The target was a DUF3263 domain-containing protein from Gordonia, possibly a single domain of it.

Target sequence (residues cited without a prefix): MDASETRPPGEADAPGAHLSDDDRAIIDLSKRHYRTADAHAEAVRTELGLSVVDYFRELNRLVDDPEALAYSPIVVKRLRRNKLR

Starting antibody Fv (heavy chain H: and light chain L:, each numbered sequentially): VH: DVQLQESGPSLVKPSQTLSLTCSVTGDSISSPRWSWIRKFPGNRLEYMGYVSSDGSTNYNPSLKSRISITRDTSKNQYYLDLNSVTTEDTATYYCANFRLRYWGQGTLVTVSA VL: DIVLTQSPATLSVTPGNSVSLSCRASQSIRDRLHWYQQKSHESPRLLIKYADDRASGIPSRFRGRGRGTRFRLSINSVETEDFGMYFCQQSKTNFKTFGGGTKLEIK

Every structure and outcome described here came from a model's prediction rather than an experiment.

## Mutant 1: H:P32Q and L:S91G

H:Pro32, in CDR-H1, packed against Glu47, while L:Ser91, in CDR-L3, only grazed Ser20. Replacing them with glutamine and glycine greatly decreased predicted affinity, and the starting design remained the current lead. The mutant could not be placed reliably on the target. Both substitutions allow more backbone freedom and may have loosened their loops, but their effects could not be separated here.

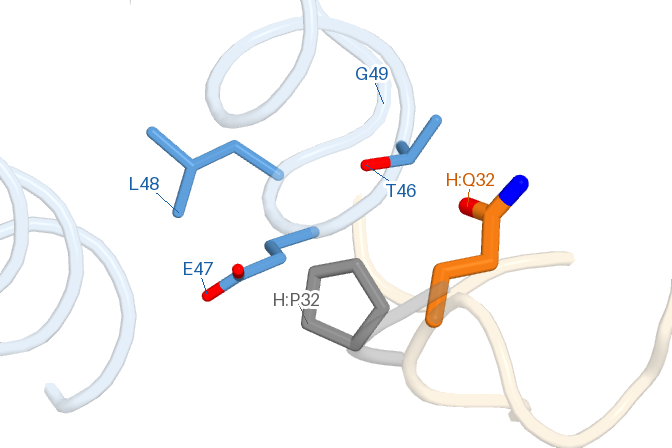
H:P32Q near Thr46, Glu47, Leu48 and Gly49, with the old side chain in gray, the new one in orange and target residues in blue. In every panel, a dashed line is a polar contact in that particular model; the text goes by what most predictions agree on, which may be fewer bonds.

## Mutant 2: H:R33L and L:F95V

H:Arg33, in CDR-H1, rested on Asp21, and L:Phe95, in CDR-L3, lay just within reach of Ala3. With leucine and valine in their places, the mutant scored far below the current lead, and its binding mode was uncertain. Removing a positive charge beside the acidic run of Asp21, Asp22 and Asp23 was a plausible cause, although the smaller valine could also have disturbed its loop.

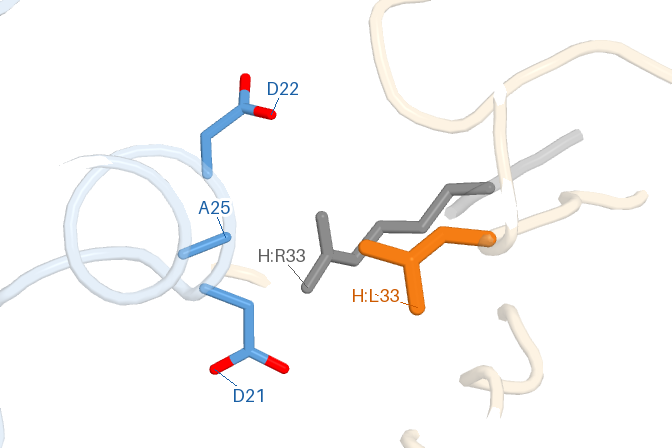
H:R33L beside Asp21, Asp22 and Ala25.

## Mutant 3: H:R33D and L:R32K

Here H:Arg33 over Asp21 became aspartate, and L:Arg32, a CDR-L1 residue salt-bridged to Asp23, became lysine. Predicted binding was much weaker, and no dependable complex emerged. Lysine preserved the charge at its position, whereas aspartate set a negative charge against an acidic surface. Repulsion was therefore the more likely explanation, though lysine also lacks arginine's reach and hydrogen-bonding geometry.

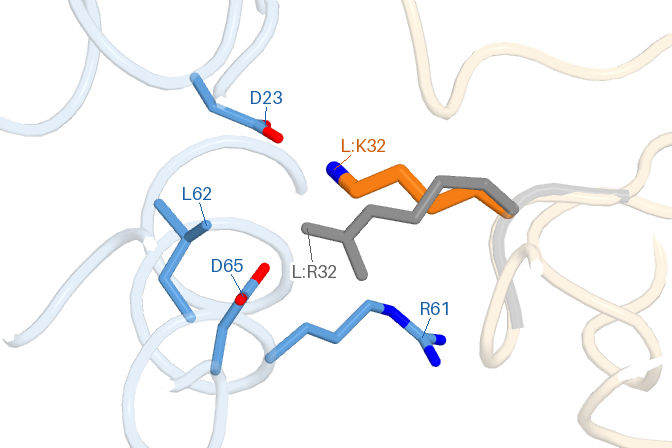
L:R32K, with the mutant laid onto the earlier design's pose, near Asp23, Arg61, Leu62 and Asp65.

## Mutant 4: L:Y50F and L:S91L

L:Tyr50, in CDR-L2, hydrogen-bonded to Glu58 and packed against Glu58 and Arg61. It became phenylalanine, while L:Ser91 near Ser20 became leucine. Predicted affinity was essentially unchanged, and the current lead was kept. L:Phe50 retained the packing without the hydrogen bond, and L:Leu91 still only brushed Ser20. The tyrosine hydroxyl thus appeared dispensable, unless leucine had offset its loss.

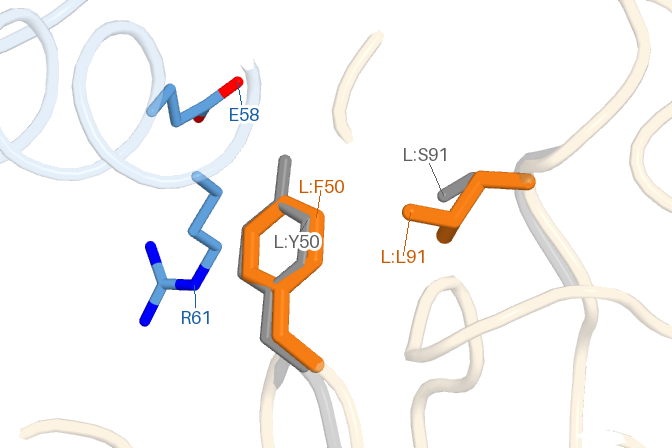
L:Y50F and L:S91L, shown with Glu58 and Arg61.

## Mutant 5: H:P32Q

The proline that packed against Glu47 was now changed to glutamine alone. This mutant scored below the current lead, and its position on the target was unresolved. Proline's rigidity may have helped shape CDR-H1 in this background. The larger decrease in mutant 1 suggested that L:S91G had added a cost of its own.

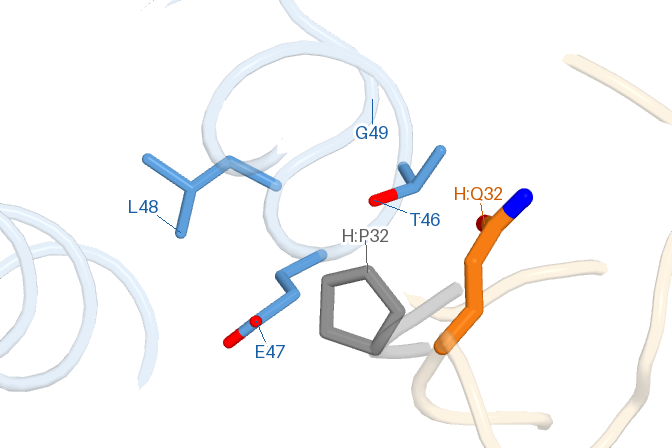
H:P32Q alongside Thr46, Glu47, Leu48 and Gly49.

## Mutant 6: H:N58Y and L:D53N

H:Asn58, in CDR-H2, had no stable contact with the target, whereas L:Asp53, in CDR-L2, formed salt bridges with Arg57 and Arg61. Introducing tyrosine and asparagine, respectively, made predicted binding far weaker and left the complex ill defined. Asparagine resembles aspartate in shape but has no charge, so lost attraction to the arginines probably contributed. An effect of the bulky tyrosine could not be excluded.

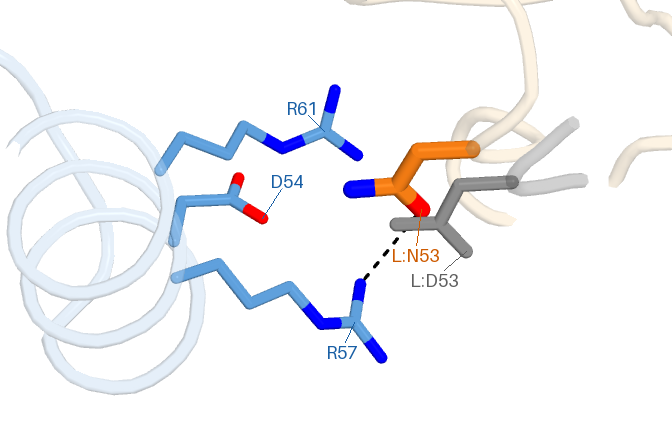
L:D53N near Asp54, Arg57 and Arg61.

## Mutant 7: L:D31K

L:Asp31, in CDR-L1, formed a salt bridge with Arg61, and lysine reversed its charge. Predicted affinity decreased sharply, with no trustworthy placement of the antibody. Because the substitution was made alone, the loss could be assigned to this position, where an attraction to Arg61 had presumably become a repulsion.

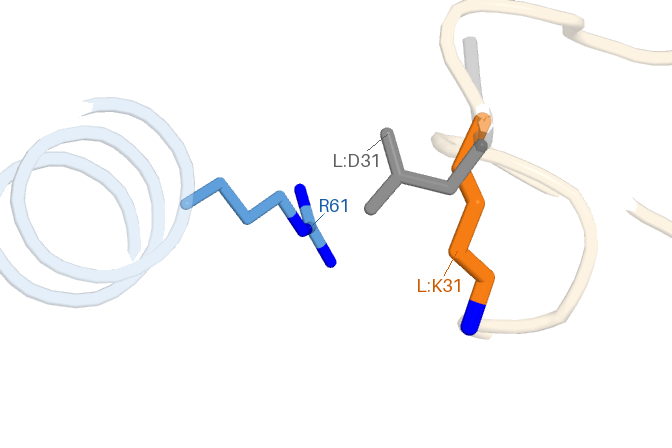
L:D31K next to Arg61.

## Mutant 8: H:R33W and L:D53L

Tryptophan replaced H:Arg33 over Asp21, and leucine replaced L:Asp53 opposite Arg57 and Arg61. The pair scored below the current lead, and the new contacts could not be established. Each substitution exchanged a complementary charge for a hydrophobic group, which probably suited this polar surface poorly. Either or both could have been responsible.

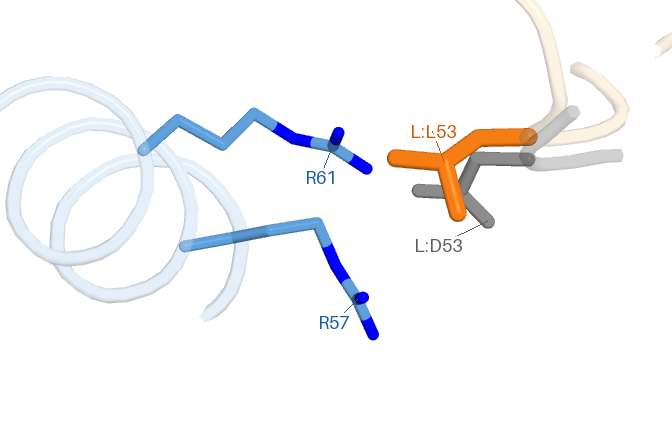
L:D53L facing Arg57 and Arg61.

## Mutant 9: H:S31M and L:Y50N

H:Ser31, in CDR-H1, made only glancing contact with Thr46, while L:Tyr50 lay against Glu58 and Arg61 and hydrogen-bonded to the former. With methionine and asparagine at these sites, predicted affinity increased, and the mutant became the current lead.

H:Met31 packed on Gly49 and formed a backbone-to-backbone hydrogen bond with Thr46. L:Asn50 kept the hydrogen bond to Glu58 and the packing on Arg61, and its backbone also bonded to Arg61. These gains apparently outweighed the loss of a salt bridge between H:Arg99 and Glu58, although neither substitution could be credited alone.

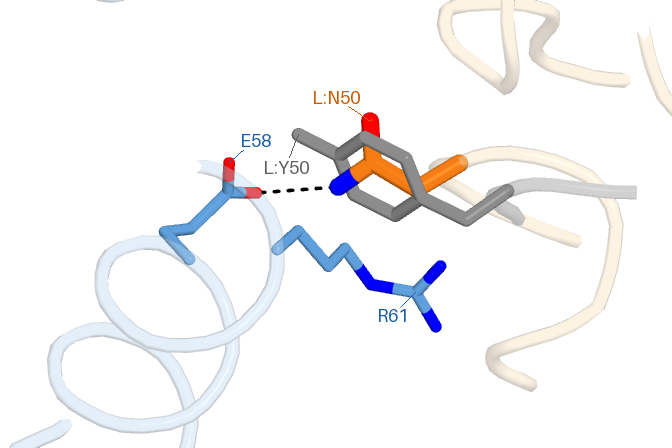
L:Y50N with Glu58 and Arg61.

## Mutant 10: L:D31L

The aspartate salt-bridged to Arg61 was exchanged for leucine, which is similar in size but nonpolar. Predicted binding was weaker than for the current lead. L:Leu31 packed against Arg61, but L:Asp52 lost its salt bridge to that residue and L:Asn50 its backbone hydrogen bond. New salt bridges from L:Asp53 to Arg61 and from L:Lys92 to Asp65 did not compensate. Together with mutant 7, this suggested that the negative charge mattered more than simple packing.

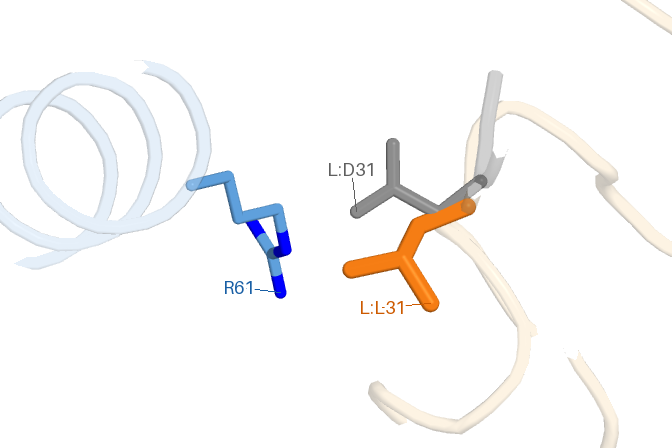
L:D31L beside Arg61.

## Mutant 11: H:F98G and L:A55E

H:Phe98, in CDR-H3, packed on Asp22, and L:Ala55, in CDR-L2, had no persistent target contact. The mutant carrying glycine and glutamate at these positions scored above the current lead and replaced it.

H:Gly98 scarcely reached Asp22, and L:Glu55 sat near the like-charged Asp54. L:Asp53 gained packing on Arg57, while L:Lys49 moved away from the like-charged Arg57 but lost its packing on Asp54. These contacts did not clearly explain the gain. Removing the ring may have let the loops settle better, but the glutamate's share was unknown.

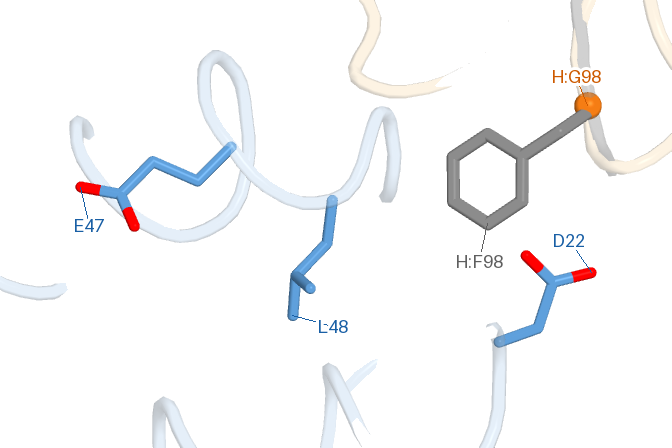
H:F98G near Asp22, Glu47 and Leu48.

## Mutant 12: L:D31Y and L:K49H

L:Asp31 formed a salt bridge with Arg61, as did the framework residue L:Lys49 with Asp54. Changing them to tyrosine and histidine decreased predicted affinity. L:Tyr31 merely packed on Arg61, and the shorter, largely neutral L:His49 hardly touched Asp54. L:Asp53 gained a salt bridge to Arg61, but L:Asn50 stopped packing there. The lost charge pairs were the likely cause, consistent with the earlier substitutions of L:Asp31.

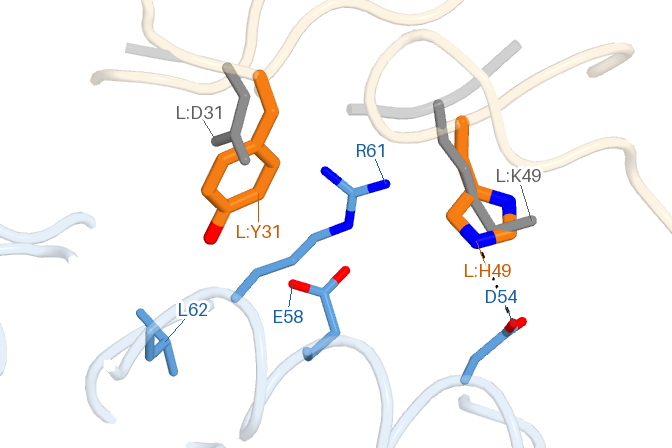
L:D31Y and L:K49H among Asp54, Glu58, Arg61 and Leu62.

## Mutant 13: L:K92D

L:Lys92, in CDR-L3, lay in loose contact with His18, Ser20 and Glu67. Aspartate at this position gave weaker predicted binding. It still skimmed His18 and Ser20 but no longer reached Glu67, and H:Arg99 gained packing on Ile26. Such light contacts explained little, but charge acts over a distance, and the lysine may have benefited from the acidic surroundings.

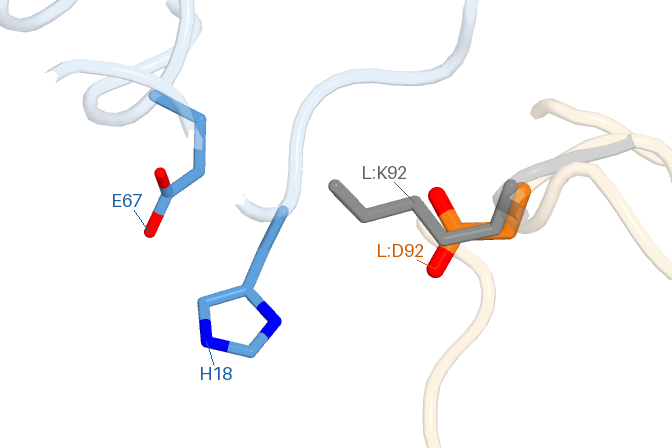
L:K92D near His18 and Glu67.

## Mutant 14: H:P32Q

In the current lead, H:Pro32 packed against both Glu47 and Leu48. Substituting glutamine increased predicted affinity, and this mutant was carried forward. H:Gln32 hydrogen-bonded to the backbone of Arg45 and Thr46 and packed on Thr46 and Glu47, while L:Asp53 lost its packing on Arg57.

Glutamine's amide can donate hydrogen bonds to exposed carbonyls near the end of a helix, which proline cannot. Yet the same substitution had decreased predicted affinity in mutant 5. The intervening changes, perhaps the neighboring H:Met31 or the space left by H:Gly98, seemed to have positioned the loop to use it.

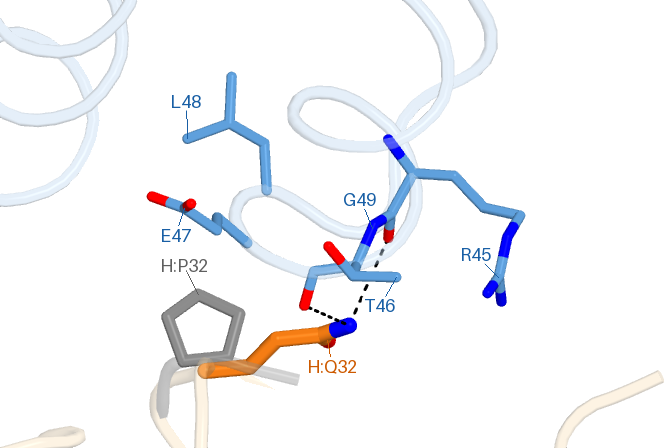
H:P32Q with Arg45, Thr46, Glu47, Leu48 and Gly49.

## Mutant 15: H:G98Y

H:Gly98, which only grazed Asp22, was replaced by tyrosine. The mutant scored far below the current lead. H:Tyr98 packed on Asp22 and hydrogen-bonded to it, and salt bridges appeared from H:Arg99 to Asp22 and from L:Arg32 to Glu58. However, H:Gln32 lost its packing on Thr46 and Glu47, and H:Arg99 lost its hydrogen bond to the Asp22 backbone. The ring probably displaced its neighbors, a reading consistent with the gain that accompanied removal of phenylalanine in mutant 11.

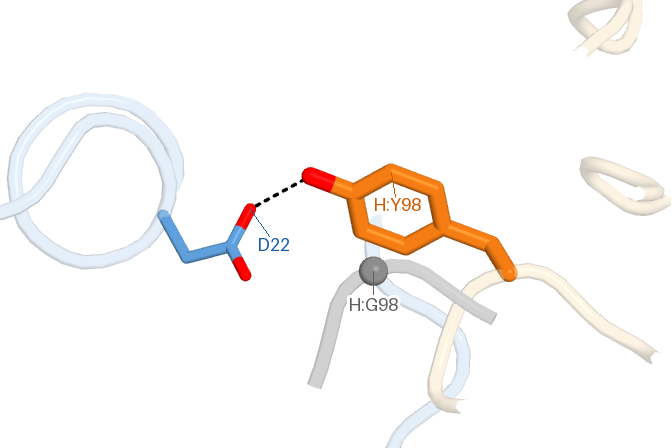
H:G98Y beside Asp22.

## Mutant 16: L:D52Q and L:S91K

L:Asp52, in CDR-L2, formed a salt bridge with Arg61, and L:Ser91 lightly touched Ser20 and Asp22. With glutamine and lysine in their places, predicted binding was weaker. L:Lys91 paired with Glu58 and L:Arg32 with Asp65, but L:Gln52 made no lasting contact. Hydrogen bonds to Arg61 from L:Arg30 and L:Asn50 also disappeared. Disruption around Arg61 seemed to outweigh the new salt bridges, though either substitution could have caused it.

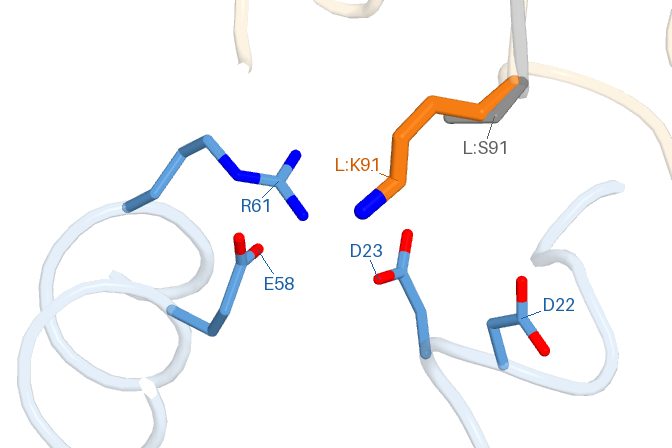
L:S91K among Asp22, Asp23, Glu58 and Arg61.

## The final design and the target's preferences

Mutant 14 was the best design overall, carrying H:S31M, H:P32Q, H:F98G, L:Y50N and L:A55E. It scored far above the starting antibody, and its interface was predicted with confidence.

Final sequence: VH: DVQLQESGPSLVKPSQTLSLTCSVTGDSISMQRWSWIRKFPGNRLEYMGYVSSDGSTNYNPSLKSRISITRDTSKNQYYLDLNSVTTEDTATYYCANGRLRYWGQGTLVTVSA VL: DIVLTQSPATLSVTPGNSVSLSCRASQSIRDRLHWYQQKSHESPRLLIKNADDRESGIPSRFRGRGRGTRFRLSINSVETEDFGMYFCQQSKTNFKTFGGGTKLEIK

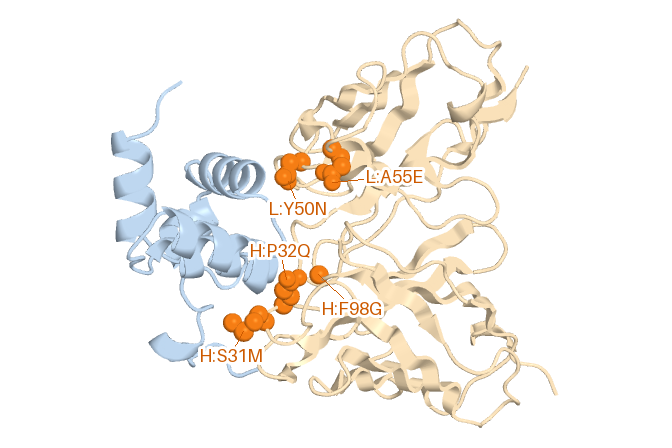
The final complex, with the target in pale blue, the antibody in pale orange and side chains that differ from the start as orange spheres.

The predictions favored matching the target's charges patch by patch. Arg61 was met by L:Asp31 and L:Asp52, supported by the small polar L:Asn50, and Arg57 by L:Asp53. The acidic patches drew basic partners: H:Arg33 and L:Lys96 at Asp22, L:Arg32 at Asp23, L:Lys49 at Asp54 and L:Arg30 at Asp65. Of these pairings, only that of L:Asp31 was tested by single substitutions.

Hydrogen bonds and packing completed the modelled interface. H:Tyr50 and L:Asn94 bonded to Asp21, and H:Arg99 to the backbone of Asp22 and Leu48. Along Arg45 to Glu47, H:Asp27 supplied a salt bridge, H:Met31 packing and H:Gln32 hydrogen bonds to the backbone, with glutamine favored only after the other substitutions were in place.

The predictions disfavored neutralizing or reversing the charges facing Arg61, placing an acid at L:92, and restoring an aromatic ring at H:98, where glycine was preferred. New contacts were of little benefit when they came at the expense of those already holding the loops against the target.